# Improving a Nanobody Against a Bacterial Glycosyltransferase

The target is a glycosyltransferase family 2 protein from *Enterococcus innesii*, and the binder is a nanobody. Each chain is numbered sequentially from its first residue shown.

Target sequence: MNKIAIVVLNYENYWDTIECLISLLEQKECNIEIIVIDNGSKNESIDYLKEFSDYPNITIISSPENLGFSQGNNIGIHYAIETLKIKKVFVLNNDTIIDDEFFFES

Starting binder sequence: QVQLVESGGGLVQAGGSLRLSCAASGSISSIILMGWYRQAPGKQRELVATIFSSGSAEYADSVKGRFTISRDNAKNTVYLQMNSLKPEDTAVYYCRHVSLSGRNADTYWGQGTQVTVSS

The two are predicted to dock like this:
Amino acid sequence: MNKIAIVVLNYENYWDTIECLISLLEQKECNIEIIVIDNGSKNESIDYLKEFSDYPNITIISSPENLGFSQGNNIGIHYAIETLKIKKVFVLNNDTIIDDEFFFES
Amino acid sequence: QVQLVESGGGLVQAGGSLRLSCAASGSISSIILMGWYRQAPGKQRELVATIFSSGSAEYADSVKGRFTISRDNAKNTVYLQMNSLKPEDTAVYYCRHVSLSGRNADTYWGQGTQVTVSS
């Protein structure tokens, strides 16, 4: 089964990001690695996202500053390809909720 | 299969208080968060409050300062203290537990308890 990487960018709207993560983790039939980029949030984002840091398929990466949408996501894409050696990488908006039909159709 | 059981709902006059509780009937390991959602007729289910196992809590803006969420990790029980209730708080309130174990999450929902706030 081919592993896929999902990159999710967080900037201050951490509850959307958390619900996105939960929906991804509920996908039992997919071999998913999740990479969350906190793009220099000034609020409690990293504190809440770190609640997930002990889980084996979740990586939290913090930028010290907001690098914008493209550069922020590129941190996650680079990590997926170069560190995790995963070739199939998807970028999701943090307000996306994934269900089973999404992955079976793509 | 684990059941979540809500209690404490009912009819109350505006300005009153209710305390909801929700317990799991079976064993759920690795509960990362517990929470309350509500759904009024004709509306989508919305977040009311959640609380992480660490004690960190999040509230919808509409309930901040009036509602307090708490949890008892030993009993896998979540509570919602609802003060200064308003007619717009009328809804079915659903309990949620999210377990996160290994590489997987599971969400559990209760059947809901009706809260009705009369003027």
């Amino acid at each position: 089964m081919n592993k896929i990487a999902i990159v999710v960018l967080n900037y201050e709207n951490y509850w959307d990001t958390i619900e996105c993560l939960i929906s991804l983790l509920e996908q039992k039939e997919c071999n998913i690695e999740i990479i969350v980029i906190d793009n220099g949030s000034k609020n409690e984002s990293i504190d809440y996202l770190k609640e997930f840091s002990d889980y084996p398929n979740i990586t939290i990466i913090s930028s010290p500053e907001n690098l914008g949408f493209s550069q922020g996501n590129n941190i996650g894409i680079h990590y997926a390809i170069e560190t995790l050696k995963i070739k199939k990488v998807f970028v999701l908006n943090n307000d996306t909720i994934i269900d089973d039909e999404f992955f079976f159709e793509s | 299969q684990v059941q979540l059981v809500e209690s404490g709902g009912g009819l109350v006059q505006a300005g009153g208080s209710l305390r909801l509780s929700c317990a799991a009937s079976g064993s759920i390991s690795s509960i990362i968060l517990m929470g309350w959602y509500r759904q009024a007729p004709g509306k989508q289910r919305e977040l009311v409050a959640t609380i992480f196992s660490s004690g960190s809590a999040e509230y919808a803006d509409s309930v901040k300062g009036r509602f307090t969420i708490s949890r008892d990790n030993a009993k896998n029980t979540v509570y919602l203290q609802m003060n200064s209730l308003k007619p717009e708080d009328t809804a079915v309130y659903y309990c949620r537990h999210v377990s996160l174990s290994g590489r997987n999450a599971d969400t559990y929902w209760g059947q809901g308890t009706q809260v009705t706030v009369s003027s």

Everything said here about structure or binding is the output of a computer model; none of it has been measured.

## Round 1: R103Y + N104K

The model suggests that R103Y + N104K leaves affinity for the target about where it was, so the running best stays as it is. Both positions lie in CDR3. Tyr103 packs against the target's Pro56 and Asn57, just as Arg103 does. Asn104 packs on the target's Lys28, whereas Lys104 only grazes Leu25, Glu26 and Gln27. Two neighboring contacts with Lys28 also vanish: the backbone hydrogen bond from Ala105 and the salt bridge from Asp106. Repulsion between two lysines may contribute, though the predicted ranking hardly registers these losses.

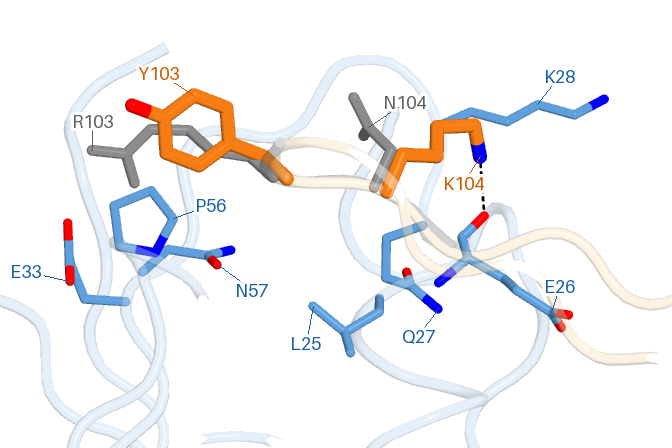
Close-up of R103Y + N104K near the target's Lys28, Pro56 and Asn57, with the old side chains gray, the new ones orange and the target's residues blue. These views use one predicted model apiece and draw its polar contacts as dashes; the text goes by what most predictions agree on, which may be fewer bonds.

## Round 2: N104E + D106R

Our model suggests that N104E + D106R hinders recognition of the target, and the running best is kept. Asp106, near the end of CDR3, forms a salt bridge with the target's Lys28. Arg106 cannot, and it merely brushes Glu26. Glu104 has a charge that could suit Lys28, yet it makes only slight contact with Leu25. The backbone hydrogen bond from Ala105 to Lys28 is lost too, while Ile32 gains packing on Tyr55. A likely reason for the decline is that D106R sets a positive charge near a positive lysine, but the two replacements are not tested apart.

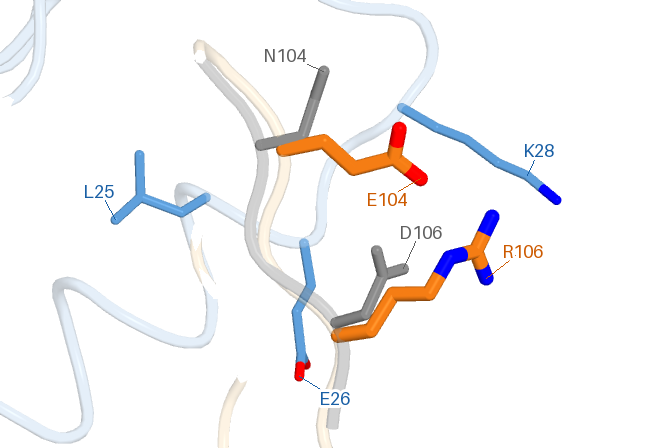
Close-up of N104E + D106R beside the target's Leu25, Glu26 and Lys28.

## Round 3: R96G + T107V

Entered as a variant, R96G + T107V receives a predicted verdict of destabilizing for binding, so neither replacement is carried forward. In the running best, Arg96 in CDR3 holds the target's Glu19 through a salt bridge, and Thr107 hydrogen-bonds to Glu26 through both its backbone and its side chain. The model does not settle on a reliable placement for the variant, so its new contacts cannot be read. Still, glycine has no charge to offer Glu19, and valine lacks threonine's hydroxyl. Either loss could matter.

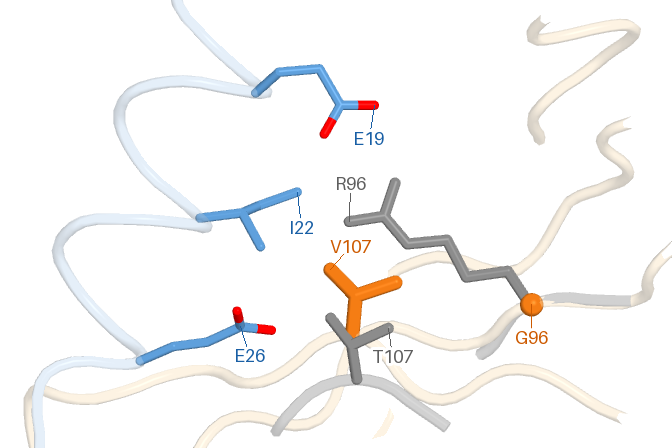
Close-up of R96G + T107V, laid onto the earlier design's pose, near the target's Glu19, Ile22 and Glu26.

## Round 4: S54D + N104W

In the event of S54D + N104W, affinity for the target will probably decrease, and by a large margin. The running best keeps Ser54, a CDR2 residue that hydrogen-bonds to the target's Glu51, and Asn104, which packs on Lys28. With both replaced, the predicted complex is too uncertain to show what Asp54 or Trp104 touches. One plausible problem is charge, since aspartate would bring a second negative group toward Glu51. The bulk of tryptophan may also be hard to fit, and the pair leaves the two effects tangled.

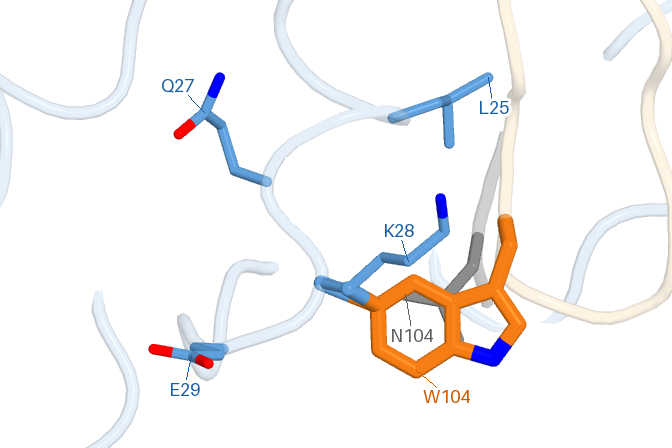
Close-up of N104W near the target's Leu25, Gln27, Lys28 and Glu29.

## Round 5: F52I + R96A

The model suggests that F52I + R96A leaves affinity for the target lower than before, and the running best does not change. Phe52, in CDR2, packs on a broad patch of the target: Trp15, Ile18, Tyr48, Glu51 and Phe52. Arg96 supplies the salt bridge to Glu19. In the variant the nanobody docks differently. Ile52 now just grazes Asn74, far from its old partners in the sequence, and Ala96 has no lasting contact. Losing an aromatic ring and a positive charge together may leave too little to hold the original pose.

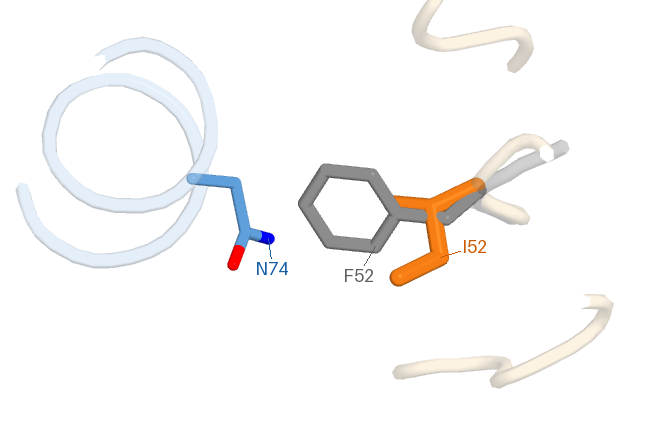
Close-up of F52I beside the target's Asn74, with the old binder laid onto the new pose.

## Round 6: F52I + A105Y

Our model suggests that F52I + A105Y strongly hinders recognition of the target, so the running best again stands. Phe52 is the broad aromatic contact described above. Ala105, in CDR3, lies against the target's Leu25, shares a backbone-to-backbone hydrogen bond with it, and makes another backbone hydrogen bond to Lys28. No dependable pose emerges for the variant, which leaves its contacts unknown. Tyrosine is far larger than alanine, so crowding at position 105 is a reasonable suspicion, though F52I may share the blame.

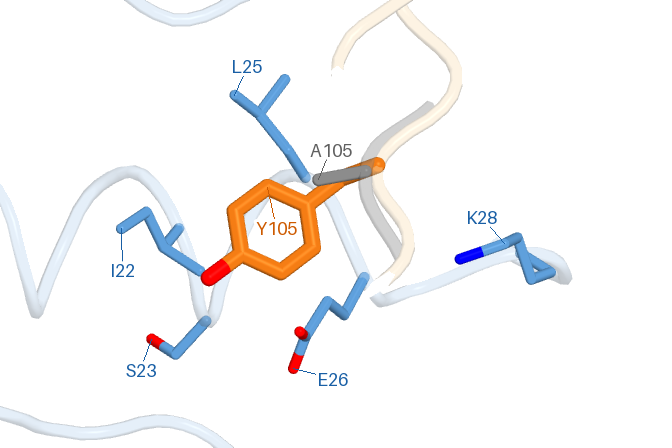
Close-up of A105Y, laid onto the earlier design's pose, near the target's Ile22, Leu25 and Lys28.

## Round 7: L100V + D106P

As a variant entry, L100V + D106P is predicted to be strongly destabilizing for binding, and it is set aside. Leu100, in CDR3, packs on the target's Leu25, Phe52 and Tyr55, and its backbone hydrogen-bonds to Tyr55. Asp106 forms the salt bridge with Lys28. The modelled complex is not trustworthy enough to show what replaces these contacts. Proline carries no charge, so it cannot renew the salt bridge, and valine is shorter than leucine. Which change costs more is left open.

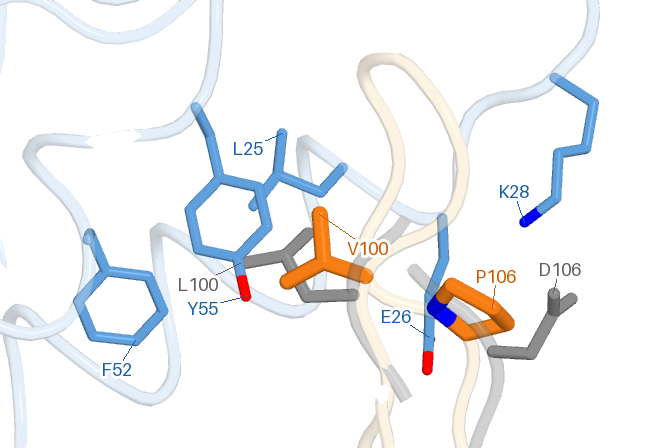
Close-up of L100V + D106P, laid onto the earlier design's pose, near the target's Leu25, Lys28, Phe52 and Tyr55.

## Round 8: S54V + A105V

In the event of S54V + A105V, affinity for the target will probably fall far, and the running best keeps both original residues. Ser54 contributes a hydrogen bond to the target's Glu51, and Ala105 fits against Leu25 while its backbone bonds to Leu25 and Lys28. Once more the model gives no firm placement, so the new contacts stay unread. Valine has no polar group for Glu51, and it is bulkier than alanine at 105. Either feature could contribute.

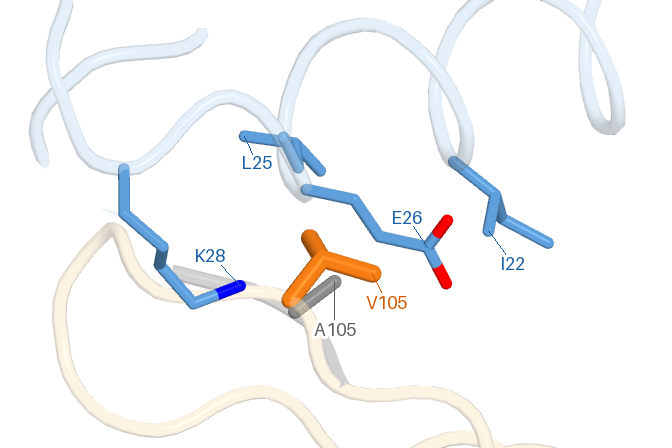
Close-up of A105V, laid onto the earlier design's pose, near the target's Ile22, Leu25, Glu26 and Lys28.

## Round 9: T50H + E58L

The model suggests that T50H + E58L leaves affinity for the target higher than before, and both replacements enter the running best. Both sites belong to CDR2. Glu58 packs on the target's Tyr14 and hydrogen-bonds to it; Leu58 gives up that bond but packs on both Tyr14 and Tyr48. Thr50 packs on Trp15, while His50 has only faint contact with Ile18 and Glu19. Elsewhere, Ser56 gains a hydrogen bond to Glu51, and Ile32 exchanges Glu51 for Tyr55. Greasy leucine probably suits the two tyrosine rings better than charged glutamate does, although the pair is scored as one.

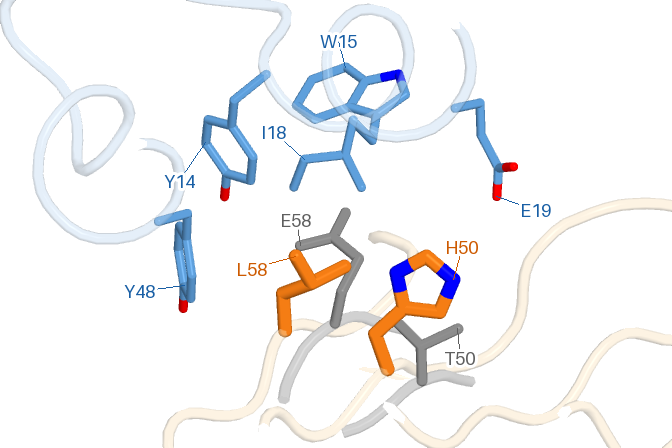
Close-up of T50H + E58L near the target's Tyr14, Trp15, Glu19 and Tyr48.

## Round 10: L100M + N104Y

Our model suggests that L100M + N104Y enhances recognition of the target, so both replacements are carried forward. In CDR3, Met100 keeps the packing on the target's Leu25 and Tyr55 but loses Phe52. Tyr104 packs on Gln27 as well as Lys28, where Asn104 reaches only Lys28. The larger aromatic side chain of tyrosine offers more surface, which may explain the gain, but no variant separates it from the methionine.

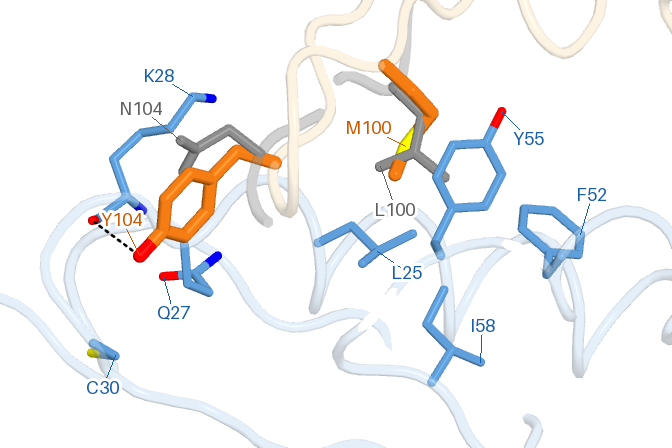
Close-up of L100M + N104Y near the target's Leu25, Gln27, Lys28 and Tyr55.

## Round 11: H50T + S56L

Listed as a variant, H50T + S56L draws a predicted verdict of stabilizing for binding, and the running best takes in both. H50T restores the starting residue, and Thr50 packs on the target's Trp15 again. Ser56, also in CDR2, hydrogen-bonds to Glu51; Leu56 trades that bond for packing on Tyr48 and Glu51. Added hydrophobic contact with the ring of Tyr48 is a likely benefit, with the recovered Trp15 contact a possible partner in it.

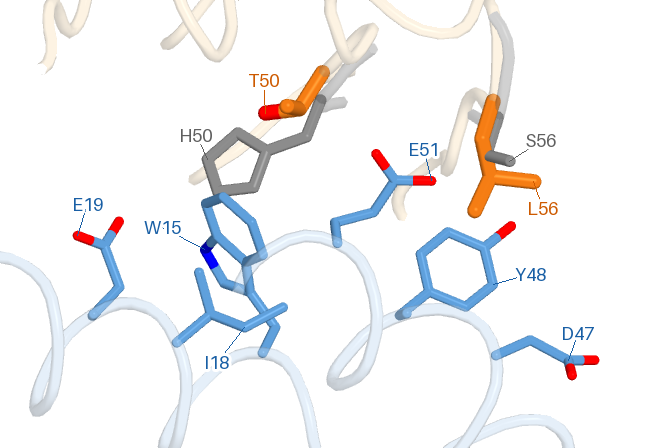
Close-up of H50T + S56L near the target's Trp15, Tyr48 and Glu51.

## Round 12: L56I + R96K

In the event of L56I + R96K, affinity for the target will probably decrease, so Leu56 and Arg96 remain. Ile56 still packs on the target's Tyr48 but no longer on Glu51. Lys96 preserves the salt bridge with Glu19, as its positive charge allows. Arg103 even gains a hydrogen bond to the backbone of the target's Ile32. The lost Glu51 packing may count against the variant, but the contacts do not fully account for the decline.

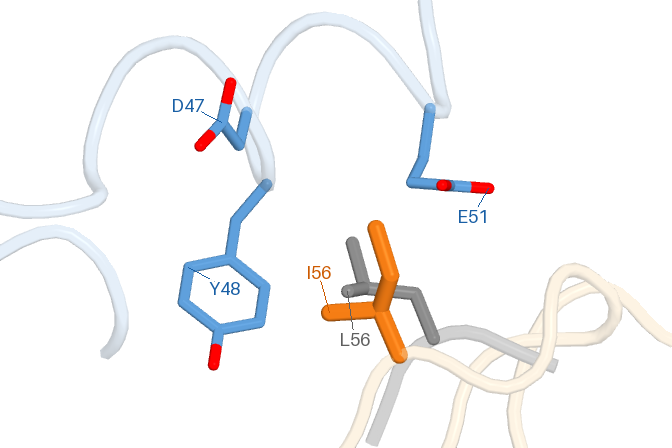
Close-up of L56I near the target's Asp47, Tyr48 and Glu51.

## Round 13: S30N + I32K

The model suggests that S30N + I32K leaves affinity for the target roughly where it was, and the running best is retained. Both residues are in CDR1. Neither Ser30 nor Asn30 has a steady contact. Ile32 packs on the target's Phe52 and Tyr55, whereas Lys32 packs on Glu51 and Tyr55, forms a salt bridge with Glu51, and hydrogen-bonds to its backbone. Met100 gains Phe52, and Tyr104 loses Gln27. The new charge pairing may simply offset the hydrophobic contact given up.

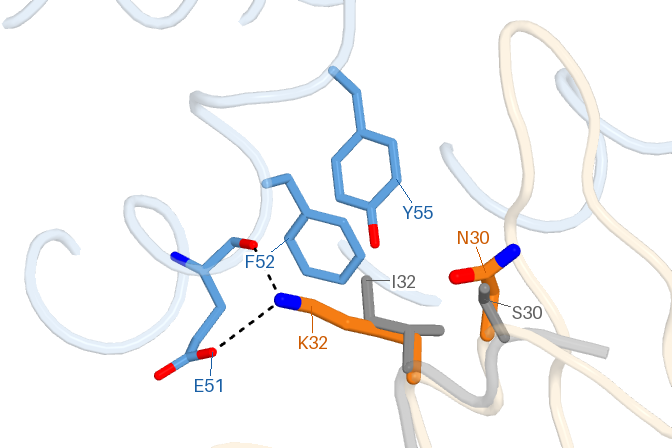
Close-up of S30N + I32K near the target's Glu51, Phe52 and Tyr55.

## Round 14: F52S + R103D

Our model suggests that F52S + R103D severely hinders recognition of the target, and neither replacement is adopted. Phe52 of the binder now packs on the target's Glu51 and Phe52; Ser52 keeps only Glu51. Asp103 still packs on Asn57, but the backbone hydrogen bond that Arg103 makes there is gone. Ile32 also loses Tyr55. Small, polar serine cannot replace the hydrophobic surface of phenylalanine, a probable cause that R103D may compound.

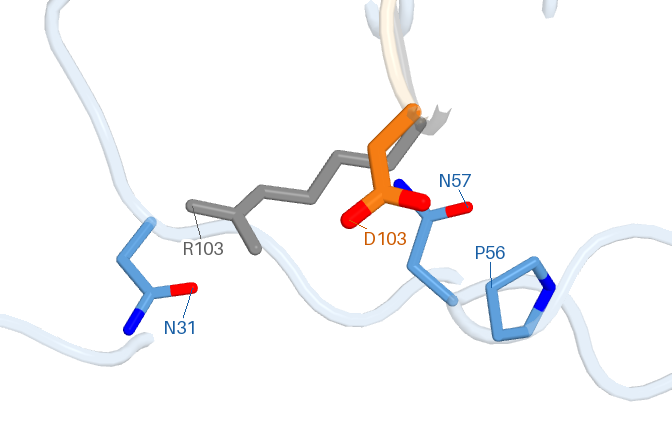
Close-up of R103D near the target's Asn31, Pro56 and Asn57.

## Round 15: I32K + A57T

Judged as a variant, I32K + A57T is predicted to be about neutral for binding, and the running best is not replaced. Lys32 retains packing on the target's Phe52 and Tyr55, hydrogen-bonds to the backbone of Glu51, and this time forms its salt bridge with Asp54. Thr57, in CDR2, keeps the backbone hydrogen bond that Ala57 makes to Tyr48. Met100 moves from Leu25 to Asp54, a loss that may cancel what the lysine adds.

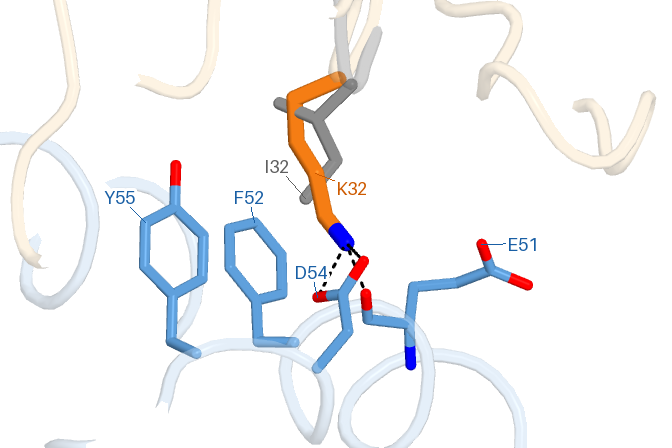
Close-up of I32K near the target's Glu51, Phe52, Asp54 and Tyr55.

## Round 16: I32K + S99I

In the event of I32K + S99I, affinity for the target will probably stay put, near enough, and the running best holds. Lys32 packs on the target's Glu51, Phe52 and Tyr55, with a salt bridge to Glu51 and a hydrogen bond to its backbone. In CDR3, neither Ser99 nor Ile99 has a steady contact. The richer contacts of Lys32 bring no clear predicted gain, and the contacts do not show why.

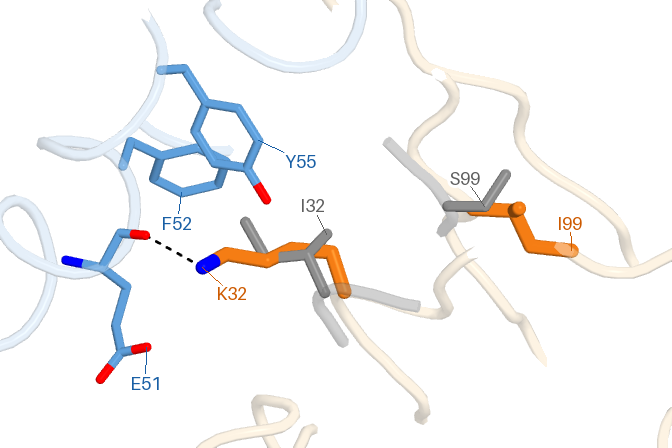
Close-up of I32K + S99I near the target's Glu51, Phe52 and Tyr55.

## Round 17: G102S + A105L

The model suggests that G102S + A105L leaves affinity for the target much lower than before, so Gly102 and Ala105 stay. Leu105 keeps alanine's contacts with the target's Leu25 and Lys28 and adds packing on Ile22, while Tyr104 gains a hydrogen bond to the backbone of Lys28. But Ser102 loses the light touch of Gly102 on Tyr55 and Pro56, Met100 no longer packs on Leu25, and Arg103 loses both its contacts with Asn57. The extra bulk in CDR3 may displace its neighbors.

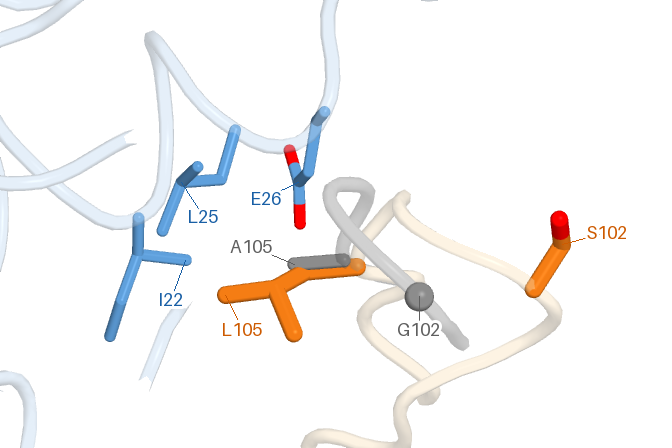
Close-up of G102S + A105L near the target's Ile22, Leu25 and Glu26.

## The best design

The overall best is the running best from Round 11. It differs from the start by S56L, E58L, L100M and N104Y, and its predicted binding is far better than the start's, with a confidently modelled interface.

Final binder sequence: QVQLVESGGGLVQAGGSLRLSCAASGSISSIILMGWYRQAPGKQRELVATIFSSGLALYADSVKGRFTISRDNAKNTVYLQMNSLKPEDTAVYYCRHVSMSGRYADTYWGQGTQVTVSS

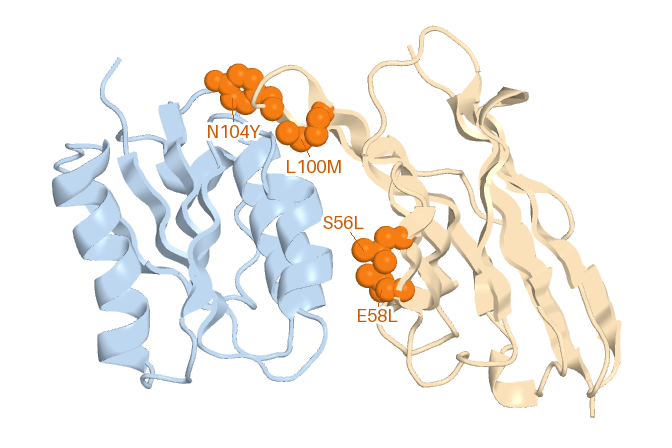
The whole final complex, with the target pale blue, the binder pale orange and the side chains that differ from the start shown as orange spheres.

## What this target wants from a binder

The predictions favor a hydrophobic CDR2 face: phenylalanine at 52 and leucine at 56 and 58, set against the target's Trp15, Tyr48, Glu51 and Phe52. Position 50 accepts threonine or histidine within improving pairs, and Ser54 is best left alone, since both pairs that replace it fall far.

In CDR3, charge should match charge. Arg96 faces Glu19 and Asp106 faces Lys28, and every pair that alters either one is predicted to be worse, even when lysine at 96 keeps the salt bridge. Tyrosine at 104 and methionine at 100 arrive together in an improving pair. Thr107 is worth keeping for its hydrogen bonds to Glu26, although its one test is shared with R96G.

Avoid enlarging Ala105: tyrosine, valine and leucine each appear in a pair with a large predicted loss. Avoid shrinking Phe52 as well. Position 32 is more forgiving, with isoleucine and lysine ranking about equally. Because replacements are always made in pairs, these lessons are well-supported suspicions rather than isolated effects.